Q: The target is a TonB-dependent receptor-like beta-barrel domain-containing protein from Sphingomonadales.

Target sequence: MFNLDRNGNFLPNIITTNKEAGIKLDLFAKRATVNASYFDITQDNTIVFNPTIGGFTSEPGQRGRGIDLNIVGQVLPGWTLTGSYTRTKYALLTKTATLTNVPRQPRDTYSLYSNYRTRIADGVTGGGSVGLYGRSGSFADFLGLYDVPAARQVDVNAFLSLAGFDFNLGLRNIFDRRNYNTTSVFSYVPVDEPRNVRLSISKRLF

Starting minibinder: EFRLSPRMQRMLREFLREIADAGDDFGRELFIRLGRFMFRLQIVAFNSDDDDDFAAQLQYLRQLQRQLQFQFWARYR

Backbone model:
């Protein structure tokens, strides 16, 4: 359970070390931008009381390290395509060893986005976006007996901004793919959300 | 250095409340739900009228995504 304060912040109780280094390249008069980063995130072991056994147990620390690559390209004014790729190696940090064959942790994640915005009339802005995102497969268990398959999903959004109102219409999982996303070998959920529609209307106050 | 806008902060608070309500079901859908949330944030960043560099905002959002993935994995491991 995440802890939230009254302002919605959720991180005050967790001590992590974040190391990151990267480069940014602007190409073709900024029509293409590449960002590449290396990251290394660690969280130390914690000791908690376990009332089931009437004693203290140690939860393993953890480490995630890898690379993150982003490419942004402007096709036309108001139309931007992006590609993102992350490769992450996860590890559990026990008292005696570092375990690197961690189940249910996909090594690769990716996304492709197309974003478009245009002014339709004075004070009227509209556009849309298409997002593809996915992950590689992994094993569900330490022995490699069960698979968690690769997954991908495509979502679409359209928006209109008019007279301080923001209208959004979203279509999620437009190809109605059956993606299996599980963190437990005994808790397979055979279907993510099927295709669905979201509509929202909000008012900006200036 | 970039910060989340007030609108993005509200979106993040709503997302965190949704995952708290979902309990164990969220862990089974972690990458899809987080991916969808990051898609929504990118749309808001792209449509911002700020003069900030969109590529820099995207890099910040990817840092946020990595932090959220790490925290969720620690919780639903």
């Amino acid at each position: 359970m995440f802890n939230l304060d009254r302002n919605g912040n959720f991180l005050p109780n967790i001590i992590t070390t974040n190391k990151e280094a990267g480069i940014k390249l602007d190409l073709f008069a900024k029509r293409a931008t590449v960002n590449a980063s290396y990251f290394d995130i660690t969280q130390d072991n914690t000791i908690v009381f376990n009332p089931t056994i009437g004693g203290f147990t140690s939860e393993p620390g953890q480490r995630g390290r890898g690379i993150d690559l982003n490419i942004v390209g402007q096709v036309l004014p108001g139309w931007t395509l992006t590609g993102s790729y992350t490769r992450t190696k996860y590890a559990l940090l026990t008292k005696t060893a570092t375990l690197t064959n961690v189940p249910r942790q996909p090594r690769d994640t990716y996304s492709l986005y197309s974003n478009y915005r245009t002014r339709i009339a004075d004070g009227v802005t509209g556009g849309g976006s298409v997002g593809l995102y996915g992950r590689s497969g992994s094993f569900a268990d330490f022995l490699g007996l069960y698979d968690v398959p690769a997954a991908r999903q495509v979502d679409v959004n359209a928006f209109l901004s008019l007279a301080g109102f923001d209208f959004n219409l979203g279509l999620r999982n437009i190809f109605d793919r059956r993606n299996y996303n599980t963190t437990s070998v005994f808790s397979y959920v055979p279907v993510d959300e099927p295709r669905n529609v979201r509509l929202s209307i909000s008012k900006r106050l200036f | 250095e970039f910060r989340l806008s007030p609108r993005m902060q509200r979106m993040l608070r709503e997302f965190l409340r949704e995952i708290a309500d979902a309990g164990d079901d969220f862990g089974r859908e972690l990458f899809i739900r987080l991916g969808r949330f990051m898609f929504r944030l990118q749309i808001v960043a792209f449509n911002s009228d700020d003069d900030d560099d969109f590529a820099a905002q995207l890099q910040y959002l990817r840092q946020l995504q990595r932090q959220l993935q790490f925290q969720f994995w620690a919780r639903y491991r």

A: All structures and outcomes here are computed, not measured, with each predicted complex judged at its binding interface.

Q: What does Ser48→Glu + Phe70→His do to the binder?

A: The modelled interaction gets weaker. Loop residue Ser48 only grazes the target, while Phe70 in helix 3 rests against target Ile41, Gln62 and Arg63. Polar histidine may suit that patch less, but no reliable pose emerges to check.

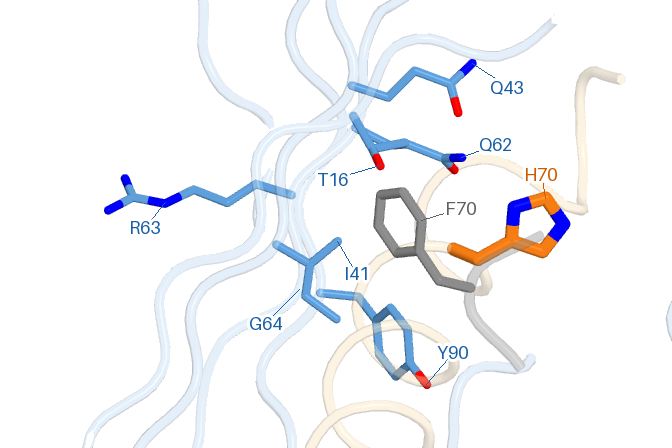
Phe70→His overlaid on the earlier pose near target Ile41, Gln62 and Arg63, with the old side chain gray, the new orange and target residues blue. Throughout, dashed lines are the polar contacts of just the one model drawn; a bond that most other predictions lack is treated as absent in the text.

Q: And Gln42→Arg, in helix 2?

A: It is predicted to be damaging. Gln42 hydrogen-bonds to target Thr82 and lies against Tyr113. The longer arginine may not fit these surroundings, though its placement is uncertain.

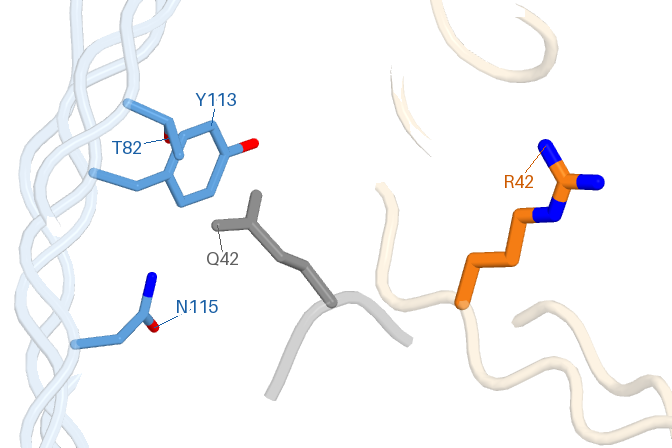
Gln42→Arg overlaid on the earlier pose near target Thr82, Tyr113 and Asn115.

Q: What about its neighbour, Ile43→Gln?

A: The modelled interface improves, making this the baseline. Both side chains touch target Ser129 and Asn157, polar partners that may prefer an amide. Earlier in helix 2, binder Glu29 gains a salt bridge to target Arg135, and the Arg28 backbone a hydrogen bond to target Asn181.

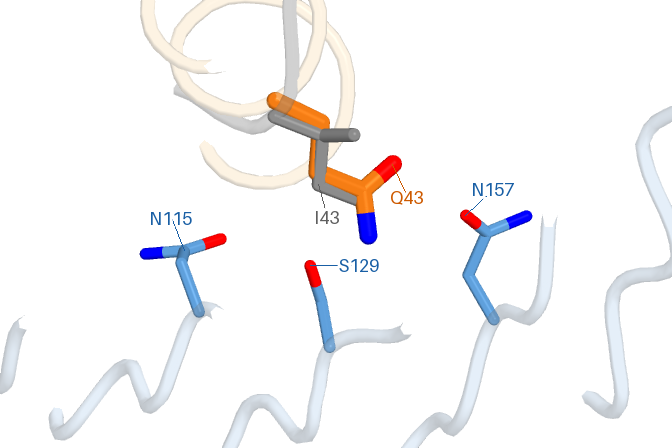
Ile43→Gln with target Asn115, Ser129 and Asn157.

Q: How does Glu29→Phe + Arg66→Trp fare?

A: The modelled interface deteriorates sharply, with no dependable pose. Glu29 pairs with target Arg135, and Arg66 in helix 3 with target Glu20 and Asp68. Aromatic rings cannot make those salt bridges, a plausible cause.

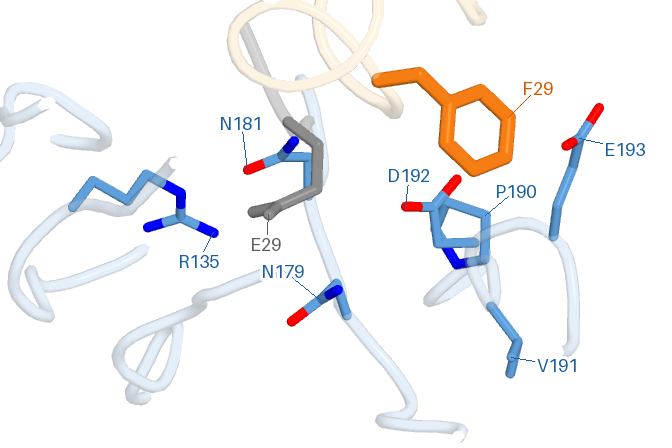
Glu29→Phe with target Arg135, Val191 and Glu193.

Q: And Arg28→Leu + Glu29→Lys?

A: The modelled interaction gets much weaker. Arg28 lies against target Thr183 and Val191, and lysine at 29 would bring a positive charge toward target Arg135. Repulsion is possible, but the docking is unresolved and neither mutation is isolated.

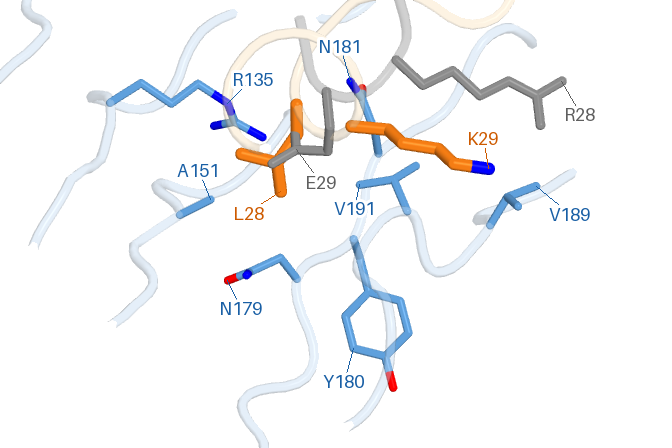
Arg28→Leu + Glu29→Lys overlaid on the earlier pose near target Arg135, Asn181 and Val191.

Q: What happens with Gln69→Arg, in helix 3?

A: The modelled interface deteriorates. Gln69 only brushes target Tyr90 and Thr109, whereas arginine hydrogen-bonds to target Thr88 and the Pro106 backbone. These added contacts do not explain the decline.

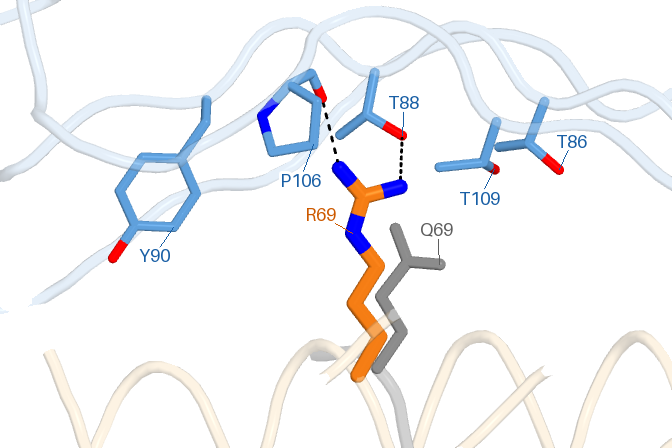
Gln69→Arg with target Thr88, Tyr90, Pro106 and Thr109.

Q: What about Arg33→Val + Asp50→Pro + Phe70→Tyr?

A: The combination is predicted to be highly damaging, and no convincing pose forms. Arg33 and Asp50 have little or no target contact. Proline could distort the binder's loop, or tyrosine's hydroxyl could crowd the patch around target Ile41 and Gly64.

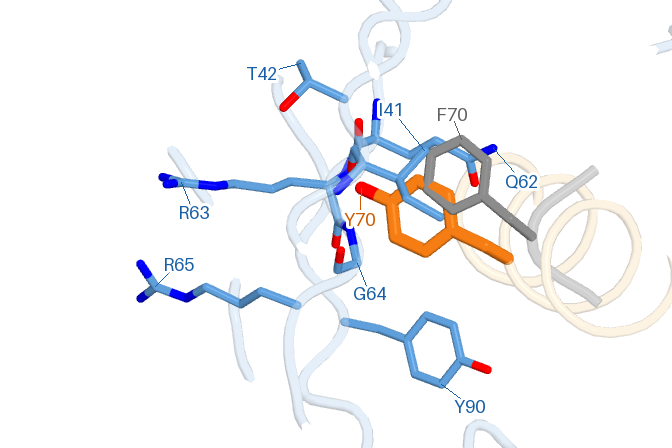
Phe70→Tyr overlaid on the earlier pose near target Ile41, Gln62 and Gly64.

Q: And Glu29→Phe + Arg36→Tyr + Gln71→Gly + Tyr76→Asp?

A: The modelled interaction gets far weaker, leaving the binder's position uncertain. The mutations remove salt bridges from Glu29 to target Arg135 and from Arg36 to target Asp155, plus Gln71's hydrogen bond to target Asn3. Glycine may also loosen helix 3. Tyr76 has little contact to lose.

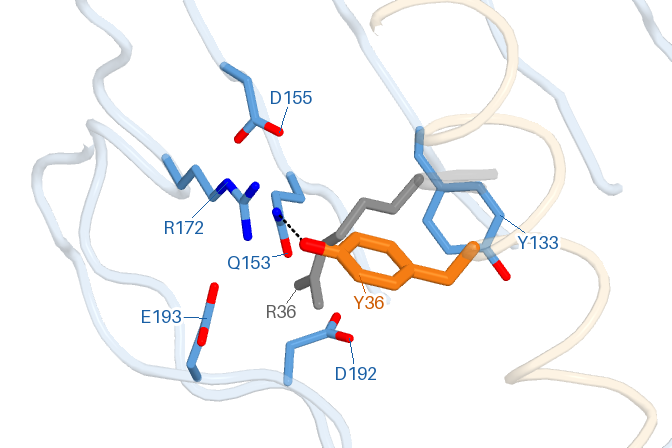
Arg36→Tyr with target Tyr133, Asp155 and Arg172.

Q: How about Glu29→Gln + Ile32→His + Trp73→Phe + Arg77→His?

A: The modelled interface deteriorates severely, without a trustworthy pose. Glu29 loses its charge, and Ile32, against target Tyr133 and Ala151, turns polar. Phenylalanine cannot reproduce Trp73's hydrogen bond to target Gln105, and histidine may fall short of Arg77's partner, target Leu92. Any of these could contribute.

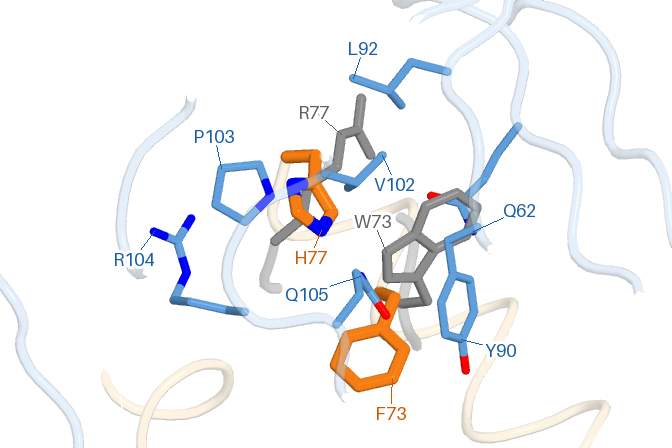
Trp73→Phe + Arg77→His with target Gln62, Leu92 and Gln105.

Q: What does Leu16→Met + Arg66→Tyr + Leu68→Ala + Arg77→Lys do?

A: It is predicted to be very damaging, with no settled pose. Both leucines touch target Phe2, and alanine offers less surface. Arg77→Lys keeps its charge, but Arg66 again gives up its salt bridges to target Glu20 and Asp68, a likely contributor.

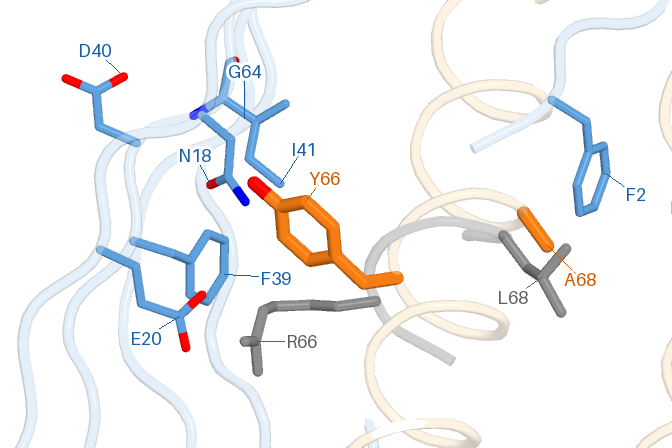
Arg66→Tyr + Leu68→Ala overlaid on the earlier pose near target Phe2, Glu20 and Phe39.

Q: And Gln42→Met + Gln59→His?

A: The modelled interaction gets much weaker. In the baseline, Gln42 hydrogen-bonds to target Asn115, and Gln59 touches target Asn35. Losing that bond to methionine may matter, though no reliable pose confirms it.

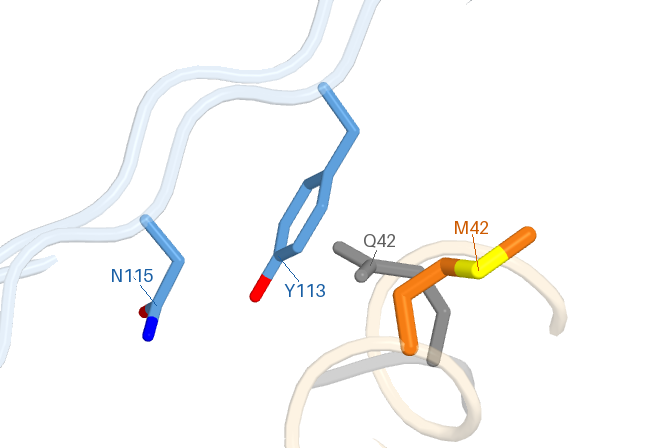
Gln42→Met with target Tyr113 and Asn115.

Q: What about Phe39→Gln + Gln42→Arg + Gln69→Arg + Phe70→Met?

A: The modelled interaction gets stronger, and all four enter the baseline. The binder shifts: position 39 leaves target Tyr113 and Asp155 for Thr82, and Arg42 hydrogen-bonds to target Asn70. Arg69 bonds to target Thr109, while Met70 retains contact with target Ile41, Gln62 and Arg63. Each arginine was unfavorable alone, so their value probably depends on the accompanying mutations and the new pose.

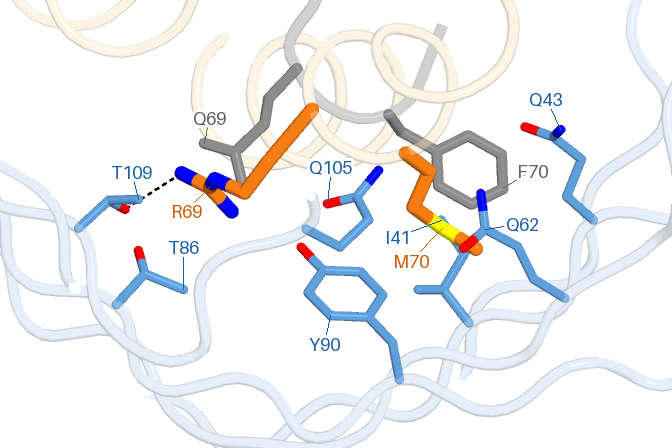
Phe70→Met + Gln69→Arg with target Ile41, Gln62, Tyr90 and Thr109.

Q: And Asp24→Glu, in the loop before helix 2?

A: The modelled interface deteriorates drastically, and the pose becomes unreliable. Asp24 has no consistent target partner, so contacts do not explain this. Its shorter side chain may help shape the binder's loop.

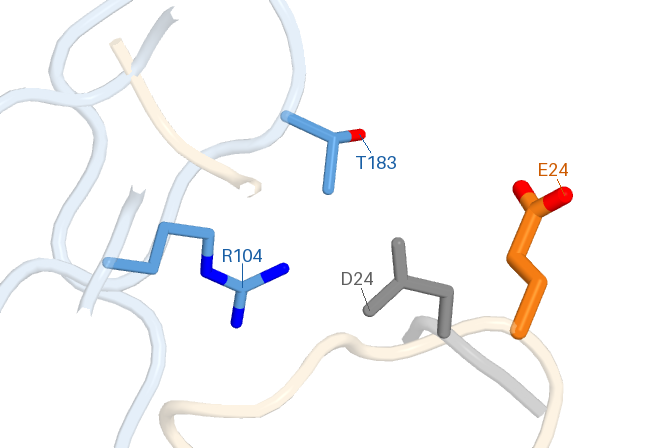
Asp24→Glu overlaid on the earlier pose near target Arg104 and Thr183.

Q: How does Leu68→Tyr fare?

A: It is predicted to be severely damaging. Leu68 now only skims target Phe2, so lost contact explains little. A bulkier ring might disturb the binder's own packing, but there is no dependable pose to inspect.

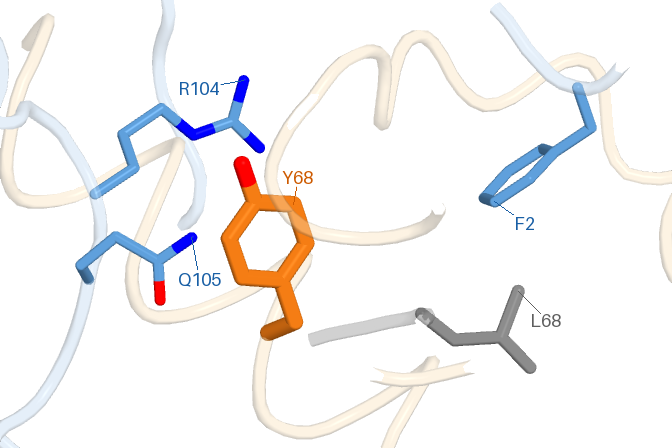
Leu68→Tyr overlaid on the earlier pose near target Phe2, Arg104 and Gln105.

Q: What about Leu16→Trp + Ile32→Phe + Tyr76→His?

A: The modelled interaction gets far weaker, with docking unresolved. Leu16 in helix 1 meets target Phe2, Leu4 and Phe10, and Ile32 nestles against target Tyr133 and Ala151. Larger rings could overfill either site. Tyr76 hardly reaches the target.

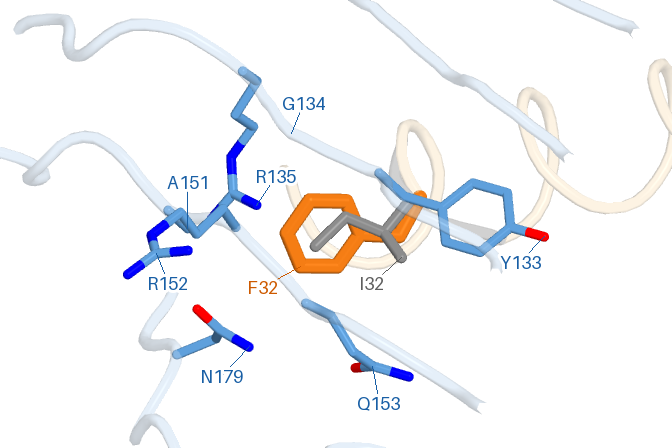
Ile32→Phe with target Tyr133, Ala151 and Gln153.

Q: And Arg28→Asp + Phe31→Tyr?

A: The pair is predicted to be advantageous and joins the baseline. Arg28 scarcely contacts the target by now, whereas Asp28 forms a salt bridge with target Arg104 and a backbone hydrogen bond to Arg135. Tyr31 keeps phenylalanine's packing against target Pro106 and adds a hydrogen bond to the Arg104 backbone. Both appear to suit this basic patch, though their shares cannot be separated.

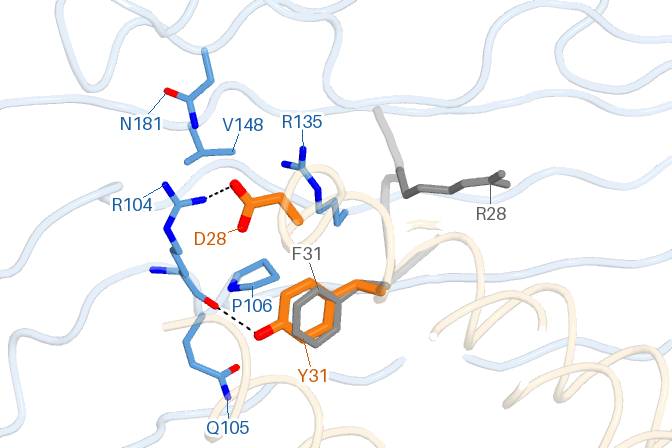
Arg28→Asp + Phe31→Tyr near target Arg104, Pro106 and Arg135, with the old binder overlaid on the new pose.

Q: What does Ala55→Asp + Phe72→Ile + Tyr76→Phe do, in helix 3?

A: The modelled interface improves, and these mutations are carried forward. Ala55 lacks a steady partner, but aspartate forms a salt bridge with target Lys24. Position 72 still touches target Phe2, and 76 remains marginal. The new charge pair is a plausible cause, alongside hydrogen bonds gained from binder Gln59 to target Glu20 and binder Gln65 to target Ser84.

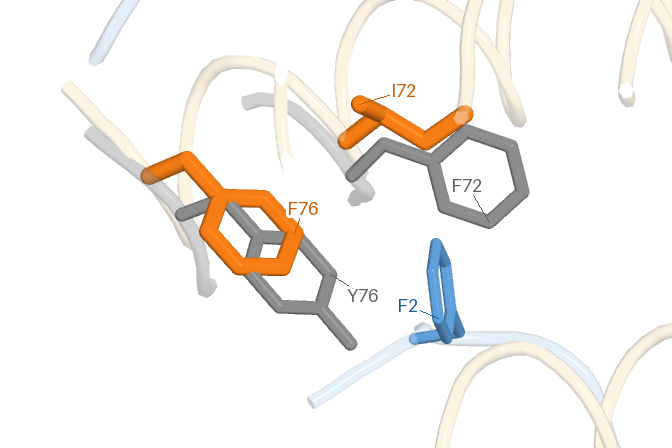
Phe72→Ile + Tyr76→Phe with target Phe2.

Q: And Gln43→Ile + Met70→Phe?

A: These reversions are predicted to be tolerated, with about the same result, so the baseline stays. Ile43 keeps glutamine's packing against target Thr82 and Tyr113 but loses the hydrogen bond to Thr82. Phe70 covers much the same patch as methionine, adding target Gly64. The effects may be small or may offset each other.

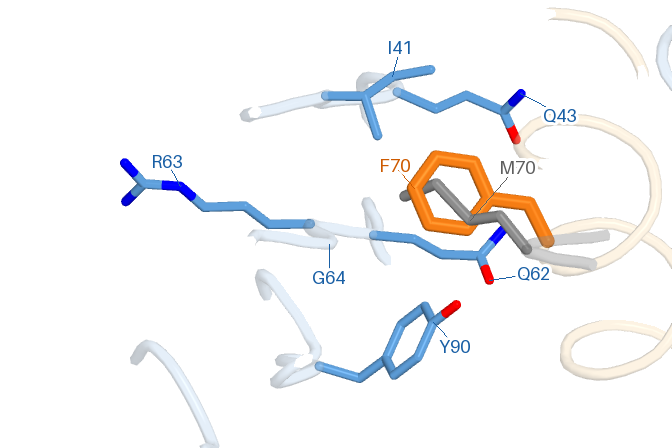
Met70→Phe with target Ile41, Gln62, Gly64 and Tyr90.

Q: Which design is best overall?

A: The baseline reached with Ala55→Asp + Phe72→Ile + Tyr76→Phe. Its modelled interaction is far stronger than the starting design's, and its interface is confidently predicted.

Final sequence: EFRLSPRMQRMLREFLREIADAGDDFGDELYIRLGRFMQRLRQVAFNSDDDDDFDAQLQYLRQLQRQLRMQIWARFR

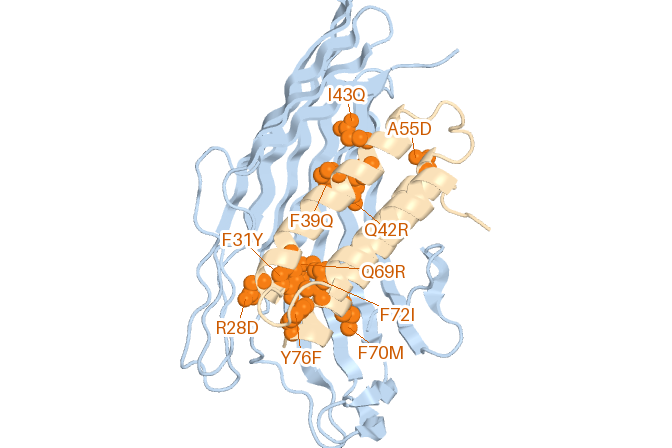
The final complex, with the target pale blue, the binder pale orange and side chains that differ from the start as orange spheres.

Q: What does this target want from a binder?

A: The predictions favor helices 2 and 3 carrying the interface, with charges matched locally. Binder Asp28 meets target Arg104 and Asp55 meets Lys24, while binder Arg36 pairs with target Asp155 and Glu193, and Arg66 with Glu20 and Asp68. The polar strand surfaces suit hydrogen-bonding side chains: binder Gln39, Arg42 and Gln43 around target Thr82 and Asn70, Gln59 at target Glu20, and Arg69 near target Tyr90.

For packing, they favor binder Tyr31 against target Pro106, a compact hydrophobic Ile32 by target Ala151, methionine or phenylalanine at 70 by target Ile41, and Trp73 by target Val102 and Gln105.

They argue against Asp24→Glu and Leu68→Tyr, despite those positions' sparse contacts, and against introducing Arg42 or Arg69 alone. Replacing Glu29 or Arg66, or putting rings at 32 or 36, also looks unfavorable, though that evidence comes only from combined mutations.